# Reading a Nanobody Interface, One Change at a Time

One acidic residue on this target, an aspartate, draws three side chains of the starting binder at once: one by hydrogen bond, one by packing, one by opposite charge. Around it lie greasy patches, glutamines and arginines, so neighboring binder positions face quite different chemistry.

The target is a DUF3140 domain-containing protein from a species of the bacterium Nocardioides. The binder is a nanobody, a single antibody domain that makes contact mostly through three loops, CDR1, CDR2 and CDR3. Every structure and every verdict on binding here is computed; none comes from an experiment.

Target sequence: MAESHISDELWQEFHEVVNMTSRELSDWLRTDATQEDGQLVEPDSVLPEHEIGTQVVAILAKRRTDLTPDDVDTMQQVVDQVRTIRGDEPEPEAYDDDLRRTLMLFGHDPLKPAGA

Starting binder sequence: QVQLQESGGGSVQAGGSLRLSCVASGSFVFLYTMDWYRQAPGKQRELVAGINHFGRTNYGDFVKGRFTISRDNAKNTVYLQMDSLKPEDTAVYYCAASQPLAGSGSEQYWGHGTQVTVSS

The predicted pose of the binder on its target:
Amino acid sequence: MAESHISDELWQEFHEVVNMTSRELSDWLRTDATQEDGQLVEPDSVLPEHEIGTQVVAILAKRRTDLTPDDVDTMQQVVDQVRTIRGDEPEPEAYDDDLRRTLMLFGHDPLKPAGA
Amino acid sequence: QVQLQESGGGSVQAGGSLRLSCVASGSFVFLYTMDWYRQAPGKQRELVAGINHFGRTNYGDFVKGRFTISRDNAKNTVYLQMDSLKPEDTAVYYCAASQPLAGSGSEQYWGHGTQVTVSS
Repeated sequence: MAESHISDELWQEFHEVVNMTSRELSDWLRTDATQEDGQLVEPDSVLPEHEIGTQVVAILAKRRTDLTPDDVDTMQQVVDQVRTIRGDEPEPEAYDDDLRRTLMLFGHDPLKPAGA
Repeated sequence: QVQLQESGGGSVQAGGSLRLSCVASGSFVFLYTMDWYRQAPGKQRELVAGINHFGRTNYGDFVKGRFTISRDNAKNTVYLQMDSLKPEDTAVYYCAASQPLAGSGSEQYWGHGTQVTVSS
């Protein structure tokens, strides 16, 4: 067996955790960049905090067979971070605006209905 | 693992200024809340200033107005500008980083501290 660069387990976990589509995430990152403290961001710059979300958008556009080792590392980091931040799945009241924004940087909206 | 390294401490006359820096290394450190704490001999460690990754700040009541916290996420660095220093500000200043979590528990990391001494 060639271990593809991604296990079935990580593939499934990533797509459970990333519950925003690539379009939703891309649009949200653009909106978040323009609304930060009311300042316009330079058109071609990516904020350091948006780098992971930009990578997730690119990953979501790829077929599983086209994933690189770097993509798989990113996917593992996303799964680990979202699970760490959420812990047990607490009530929606635990997710204030800042924490929700933090999770959305990884493509996870904690207020989105299950099964989306 | 998150590692924190403070710098910028030293000795200064009352009324003077110092700027502390804390460089963070590790995965996703730009998403952490960064705090400055201080501890004088015989006293409990107390919050001086904090800044979350969106730039929202908070200050201990005793230092608000004299100190300013800021961060540069491109350099993973947080700063504490300390103006109008008083002898009471003499302490070891610690950088701390914590990850905001939805539930209970937290992951918190500490630097080794930097000495600030304010002479009369």

Numbering simply runs along each chain as shown, not by an antibody scheme. The aspartate is target D98. Binder N52 hydrogen-bonds to it, F54 packs against it and R56 forms a salt bridge with it, all from CDR2. In CDR1, binder F28 sits against target I52, Q77, Q81 and F106. In CDR3, L101 and A102 lie along target T84, I85, R86 and Y95.

Each round alters the incumbent, the best design so far. A change is kept only if the new design is predicted to be better.

## Round 1: N52H/S104R

Q: Binder N52, in CDR2, hydrogen-bonds to target D98. S104, in CDR3, has no steady target contact. Would you expect N52H/S104R to loosen this binder's hold on the target?

A: No, the hold is predicted to tighten, and both changes carry forward. H52 now packs on D98 instead of hydrogen-bonding to it, while R104 hydrogen-bonds to the backbone of target I85 and R86. L101 loses its packing on I85. The new arginine contact is a plausible source of the gain, since a long polar side chain can reach where serine cannot, but the two changes are not separated.

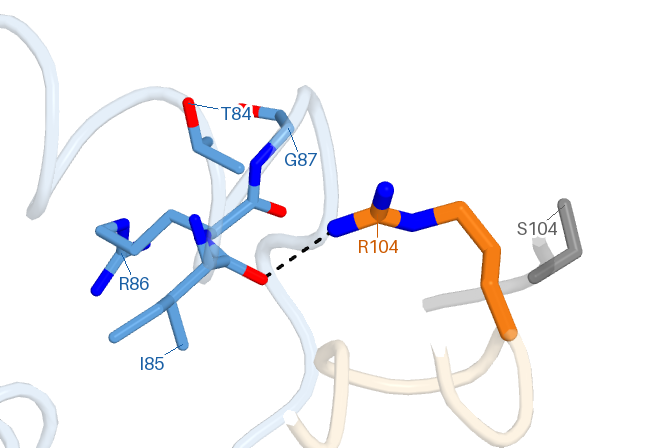
Close-up of S104R, with the old side chain gray, the new one orange and target residues T84, I85, R86 and G87 blue. These views use one predicted model apiece and draw its polar contacts as dashes; the text counts only contacts that most of the models share.

## Round 2: F54R

Q: Binder F54, in CDR2, packs on target D98, R101 and L105. Predict the consequence of F54R for target engagement.

A: Probably stronger engagement, and R54 joins the incumbent. The arginine forms a salt bridge with target D32 and still packs on R101, although that puts two positive charges close together. Elsewhere, S27 gains a hydrogen bond to Q77 and H52 one to D98, while H53 stops packing on T102. Positive charge near target acids probably helps enough to outweigh the crowding with R101.

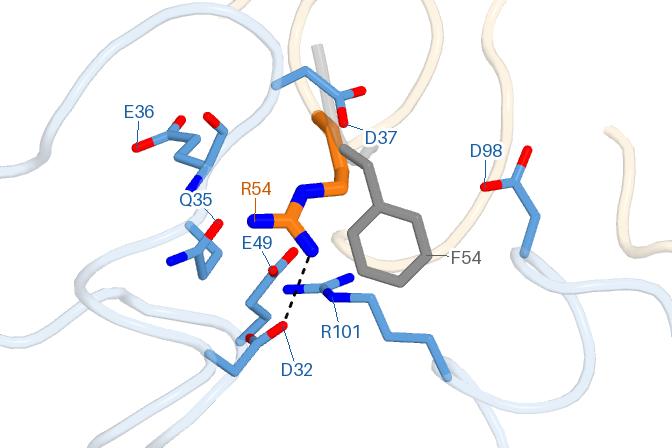
Close-up of F54R with target residues D32, Q35, E36, D37, E49, D98 and R101.

## Round 3: L101F/E107D

Q: Binder L101 packs on target T84, and E107 only grazes the same residue. Both are in CDR3. With L101F/E107D, is binding to the target tightened or loosened?

A: Loosened, and by a wide margin, according to the prediction. The incumbent stays. The model does not settle on a reliable placement for the variant, so there are no new contacts to interpret. Phenylalanine is bulkier than leucine and may fit poorly, but the accompanying change leaves the cause open.

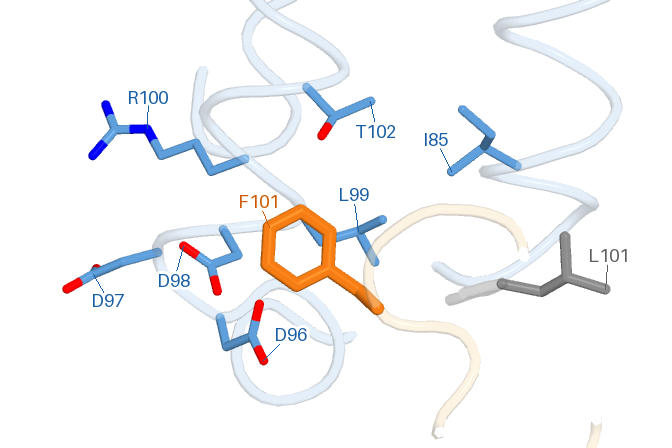
Close-up of L101F, laid onto the earlier design's pose, with target residues I85, D96, D97, D98, L99, R100 and T102.

## Round 4: F28R

Q: Binder F28, in CDR1, packs on target I52, Q77, Q81 and F106. Would you expect F28R to loosen this binder's hold on the target?

A: Yes, it is predicted to loosen it severely, so F28 remains. No trustworthy arrangement emerges for R28. This change is made alone, so the loss belongs to it. The likely reason is that a charged side chain is a poor substitute for an aromatic one beside I52 and F106.

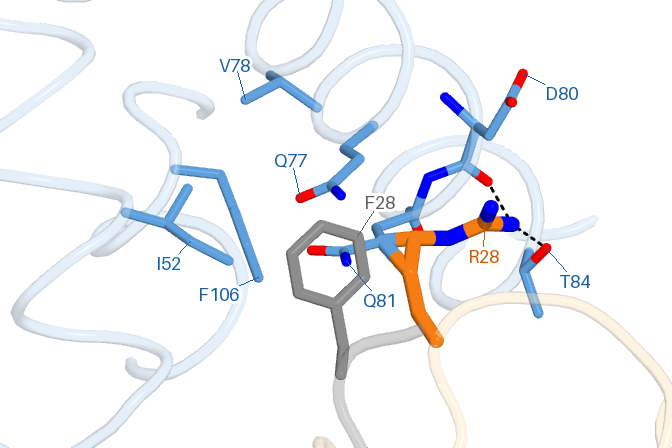
Close-up of F28R with target residues I52, Q77, V78, D80, Q81, T84 and F106.

## Round 5: F28Y/R54V

Q: Tyrosine keeps the aromatic ring of F28, which packs on target I52, Q77, Q81 and F106. Meanwhile R54, which pairs with target D32 and packs on R101, becomes valine. Predict the consequence of F28Y/R54V for target engagement.

A: Probably much weaker engagement, and neither change is kept. The modelled pose is too uncertain to show what Y28 or V54 touches. Valine cannot form the salt bridge that R54 makes, which may contribute, but the added hydroxyl on Y28 could matter too.

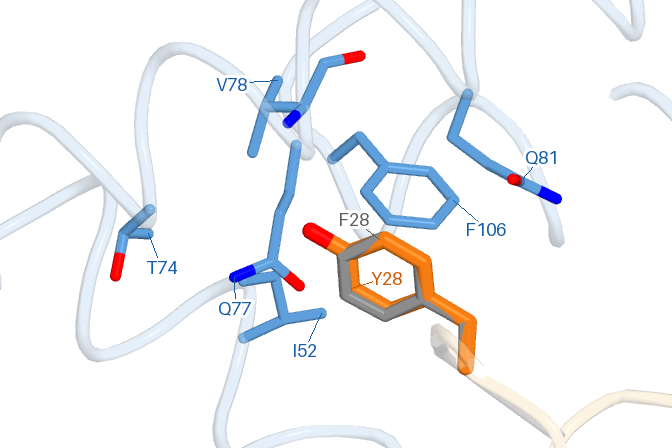
Close-up of F28Y, laid onto the earlier design's pose, with target residues I52, T74, Q77, V78, Q81 and F106.

## Round 6: F28P/R56W

Q: Here binder F28, with its packing on target I52, Q77, Q81 and F106, becomes proline. R56, in CDR2, swaps its salt bridge with target D98 for a tryptophan side chain. With F28P/R56W, is binding to the target tightened or loosened?

A: Loosened, by a large predicted margin, and the incumbent is unchanged. The variant's position on the target cannot be read with confidence. Proline lacks an aromatic ring and tryptophan lacks a positive charge, so either loss could plausibly hurt. The pair does not say which does.

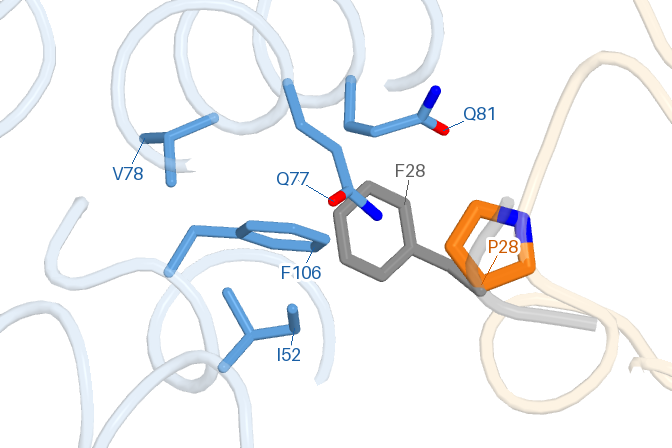
Close-up of F28P with target residues I52, Q77, V78, Q81 and F106.

## Round 7: H53I/G105R

Q: Binder H53, in CDR2, hydrogen-bonds to target E49. G105, in CDR3, has no steady target contact. Would you expect H53I/G105R to loosen this binder's hold on the target?

A: No, it is predicted to tighten, and both changes enter the incumbent. I53 makes only slight contact with D98 and T102, but R105 hydrogen-bonds to the backbone of I85 and R86. F30 also gains packing on L105, and L31 on Q81 and T102, while S27 loses its hydrogen bond to Q77 and Q99 its packing on I85. The arginine's new polar contacts probably help, though the isoleucine's share is unknown.

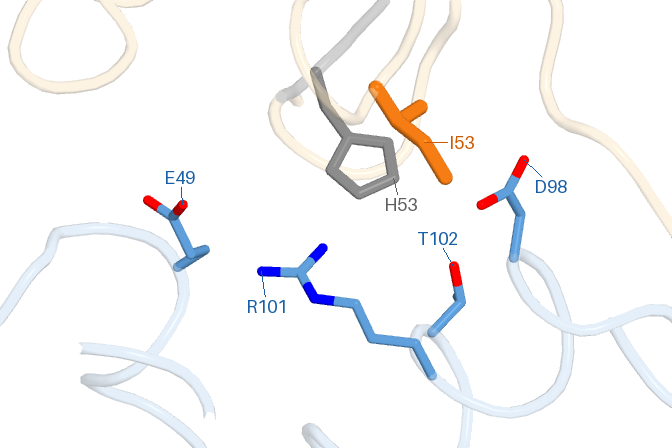
Close-up of H53I with target residues E49, D98, R101 and T102.

## Round 8: F28G/P100L

Q: Binder F28 still packs on target I52, Q77, Q81 and F106. P100, in CDR3, lightly touches I85 and L99. Predict the consequence of F28G/P100L for target engagement.

A: Probably far weaker engagement, so both original residues stay. Neither new residue has a dependable modelled position. Glycine has no side chain to fill the space of the phenylalanine ring, a likely problem, but the effect of P100L is not isolated.

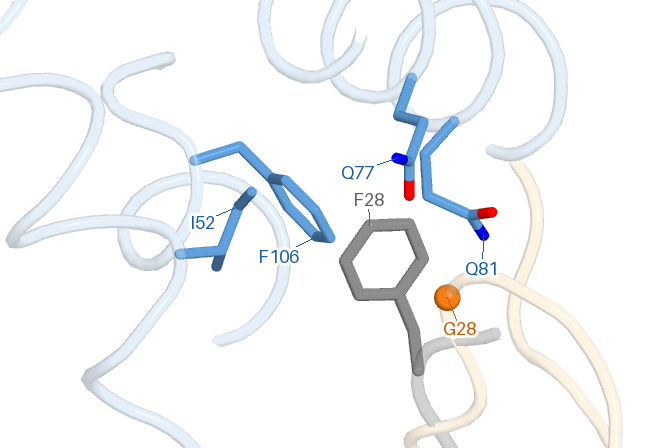
Close-up of F28G, laid onto the earlier design's pose, with target residues I52, Q77, Q81 and F106.

## Round 9: F28P/A102N

Q: Proline again replaces binder F28 and its packing on target I52, Q77, Q81 and F106. In CDR3, A102 shares a backbone-to-backbone hydrogen bond with target I85 and packs on R86, E89 and Y95. With F28P/A102N, is binding to the target tightened or loosened?

A: Loosened, and heavily, by this prediction. The incumbent holds. The model offers no firm contacts for either replacement. Losing the ring at 28 may be enough, but asparagine is also larger and more polar than alanine, so the blame cannot be assigned.

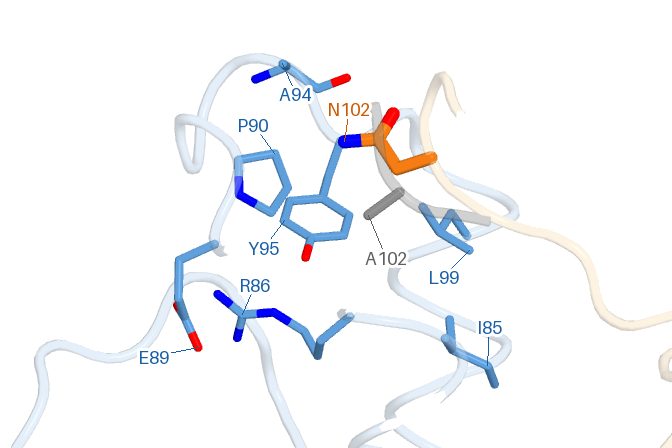
Close-up of A102N with target residues I85, R86, E89, P90, A94, Y95 and L99.

## Round 10: P100I/L101Y

Q: Binder P100 brushes target I85 and L99, and its neighbor L101 packs on T84 and I85. Would you expect P100I/L101Y to loosen this binder's hold on the target?

A: Yes, the predicted loosening is large, and the incumbent keeps P100 and L101. This time there are contacts to inspect: I100 packs on L99, and Y101 packs on I85 but no longer on T84. That one lost contact hardly seems to account for so large a drop, which the contacts leave mostly unexplained.

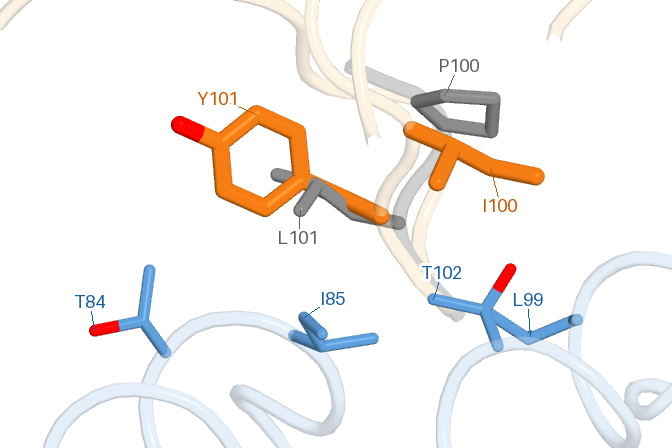
Close-up of L101Y and P100I with target residues T84, I85, L99 and T102.

## Round 11: F28D

Q: Aspartate now takes the place of binder F28, which packs on target I52, Q77, Q81 and F106. Predict the consequence of F28D for target engagement.

A: Probably much weaker engagement, and F28 stays. D28 has no reliably modelled contacts. As with F28R, the change stands alone. Positive and negative charges both fare badly here, which suggests that the trouble is charge itself beside greasy residues, not its sign.

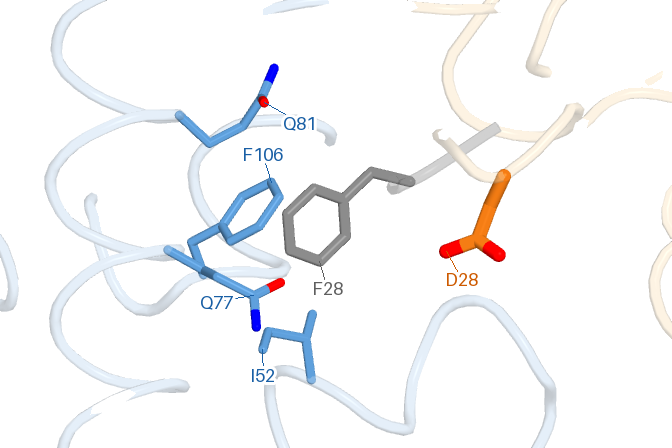
Close-up of F28D, laid onto the earlier design's pose, with target residues I52, Q77, Q81 and F106.

## Round 12: S27Y/L101V

Q: Binder S27, in CDR1, lightly touches target Q77. L101, in CDR3, packs on T84 and I85. With S27Y/L101V, is binding to the target tightened or loosened?

A: Loosened, by a large amount in the prediction, so neither change is adopted. Y27 touches Q77 no more firmly than serine does, and V101 only skims T84 and I85. Valine is smaller than leucine, which fits the thinner contact, though the tyrosine may also contribute to the loss.

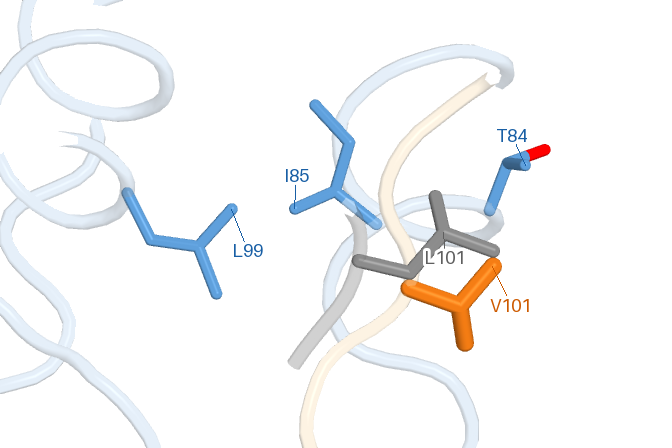
Close-up of L101V with target residues T84, I85 and L99.

## Round 13: F28W/A102F

Q: Binder F28 packs on target I52, Q77, Q81 and F106, and A102 packs on R86, E89 and Y95 besides its backbone hydrogen bond with I85. Both become large aromatics. Would you expect F28W/A102F to loosen this binder's hold on the target?

A: Yes, it is predicted to loosen, clearly but less drastically than in the far weaker variants above. The incumbent remains. W28 keeps all four of F28's contacts. F102 keeps the backbone bond and packs on R86, P92, L99, L103 and P110, giving up E89 and Y95. A74 gains packing on P48, L31 loses T102, and R54 moves out of its close approach to R101. These contacts do not explain the decline.

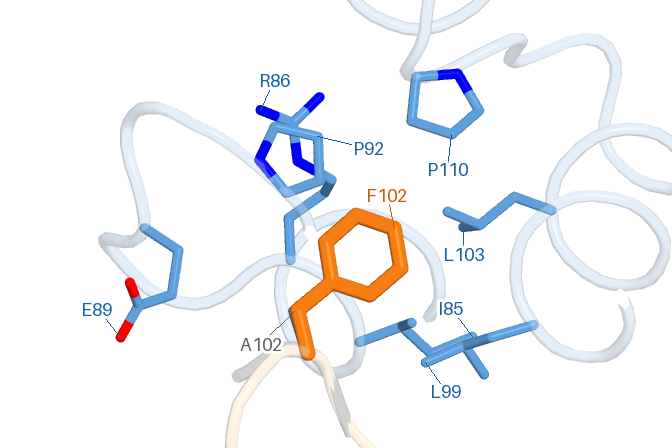
Close-up of A102F with target residues I85, R86, E89, P92, L99, L103 and P110.

## Round 14: F28V/F30R

Q: Two CDR1 phenylalanines change together: F28, on target I52, Q77, Q81 and F106, and F30, on E49 and L105. Predict the consequence of F28V/F30R for target engagement.

A: Probably much weaker engagement, and both phenylalanines are retained. No clear placement is found for V28 or R30. An arginine near E49 might look attractive, but it gives up an aromatic surface beside L105, while valine is smaller than phenylalanine. Either could be the cause.

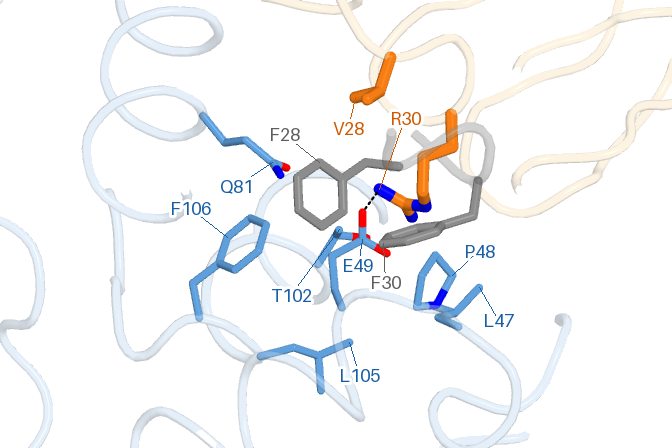
Close-up of F30R and F28V with target residues L47, P48, E49, Q81, T102, L105 and F106.

## Round 15: L31N/R56A

Q: Binder L31, in CDR1, packs on target Q81, T102 and F106, while R56 holds its salt bridge with D98. With L31N/R56A, is binding to the target tightened or loosened?

A: Loosened, with a large predicted loss, so L31 and R56 stay. The variant's contacts cannot be modelled with confidence. Alanine cannot replace the charge of R56, and asparagine is less greasy than leucine. Both are reasonable suspects, and the round does not separate them.

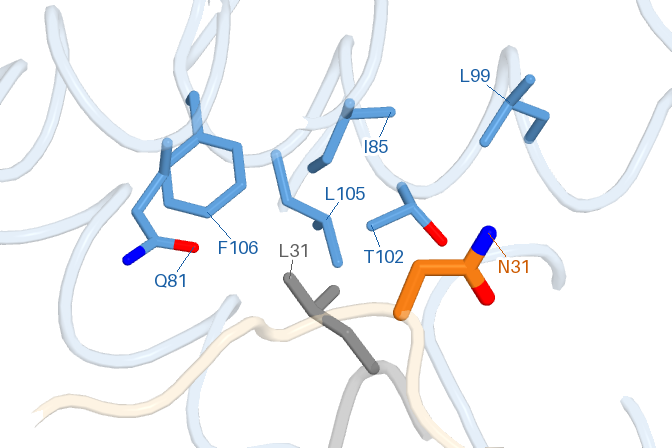
Close-up of L31N with target residues Q81, I85, L99, T102, L105 and F106.

## Round 16: F28Y/L101D

Q: Tyrosine returns at binder position 28, where F28 packs on target I52, Q77, Q81 and F106. L101, which packs on T84 and I85, becomes aspartate. Would you expect F28Y/L101D to loosen this binder's hold on the target?

A: Yes, the hold is predicted to loosen greatly, and the incumbent is untouched. Neither Y28 nor D101 gets a dependable position. Aspartate swaps a greasy side chain for a charged one beside I85, a likely handicap, but Y28 has again been tried only with a partner.

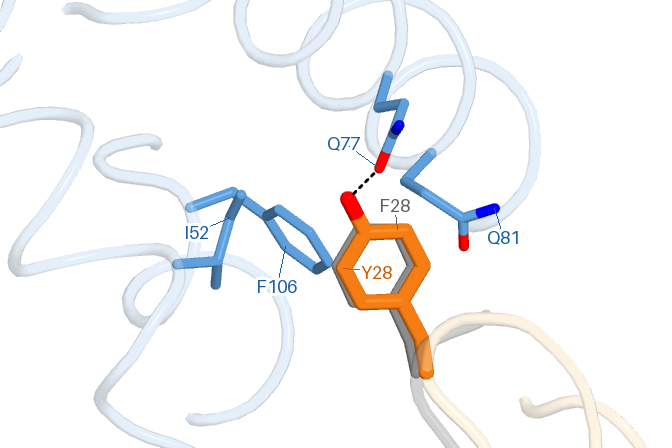
Close-up of F28Y with target residues I52, Q77, Q81 and F106.

## Round 17: H52Y/R105N

Q: Binder H52 packs on target D98, and R105 hydrogen-bonds to the backbone of I85 and R86. Predict the consequence of H52Y/R105N for target engagement.

A: Probably far weaker engagement, so H52 and R105 remain. The model gives no secure contacts for either new residue. Asparagine is shorter than arginine and may not reach the same partners, though H52Y could be responsible instead.

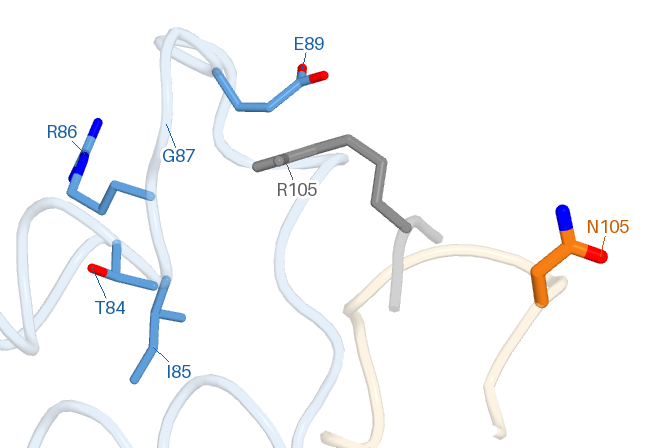
Close-up of R105N, laid onto the earlier design's pose, with target residues T84, I85, R86, G87 and E89.

## The design that remains

The best design is the one from round 7, carrying N52H, H53I, F54R, S104R and G105R. It is predicted to bind far better than the start, with moderate confidence in its modelled interface.

Final binder sequence: QVQLQESGGGSVQAGGSLRLSCVASGSFVFLYTMDWYRQAPGKQRELVAGIHIRGRTNYGDFVKGRFTISRDNAKNTVYLQMDSLKPEDTAVYYCAASQPLAGRRSEQYWGHGTQVTVSS

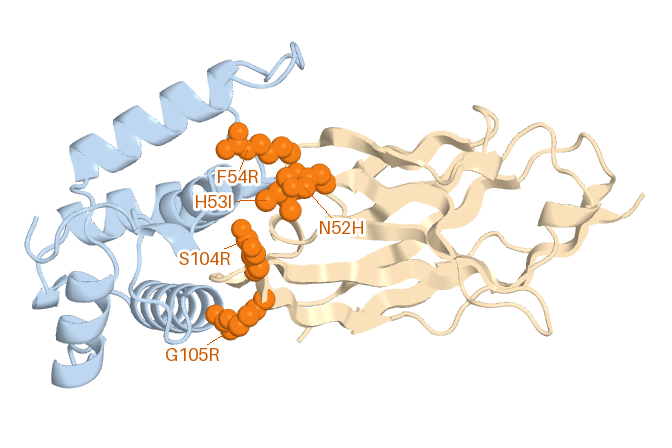
The whole final complex, with the target pale blue, the binder pale orange and the side chains that differ from the start shown as orange spheres.

## What this target wants from a binder

The predictions favor phenylalanine at binder position 28, against target I52, Q77, Q81 and F106. Arginine and aspartate each do badly there as lone changes, so charge is the clearest thing to avoid. Tyrosine, tryptophan, valine, proline and glycine also appear only in weaker designs, but always with a second change. Nearby, F30 and L31 supply greasy contacts worth keeping, although their replacements are likewise untested alone.

Around D98, the predictions favor positive charge. R56 forms a salt bridge with it, and both designs that remove this arginine are predicted to be much weaker, each with another change present. R54 is better supported, because F54R improves the prediction alone. In the final model it pairs with D98 despite sitting close to target R101. H52 packs on D98 as well.

In CDR3, leucine at 101 looks best against T84 and I85: phenylalanine, tyrosine, valine and aspartate all coincide with large predicted losses, never in isolation. A small residue at 102 seems prudent, as both asparagine and phenylalanine accompany weaker predictions, again with partners. Its backbone bond to I85, and that of G103 to A94, add to the contacts of this loop. Finally, a long, polar arginine at 105 can reach the backbone of I85 and R86. R104 makes that contact when first introduced, but the final model shows it from R105, so the separate value of each arginine remains open.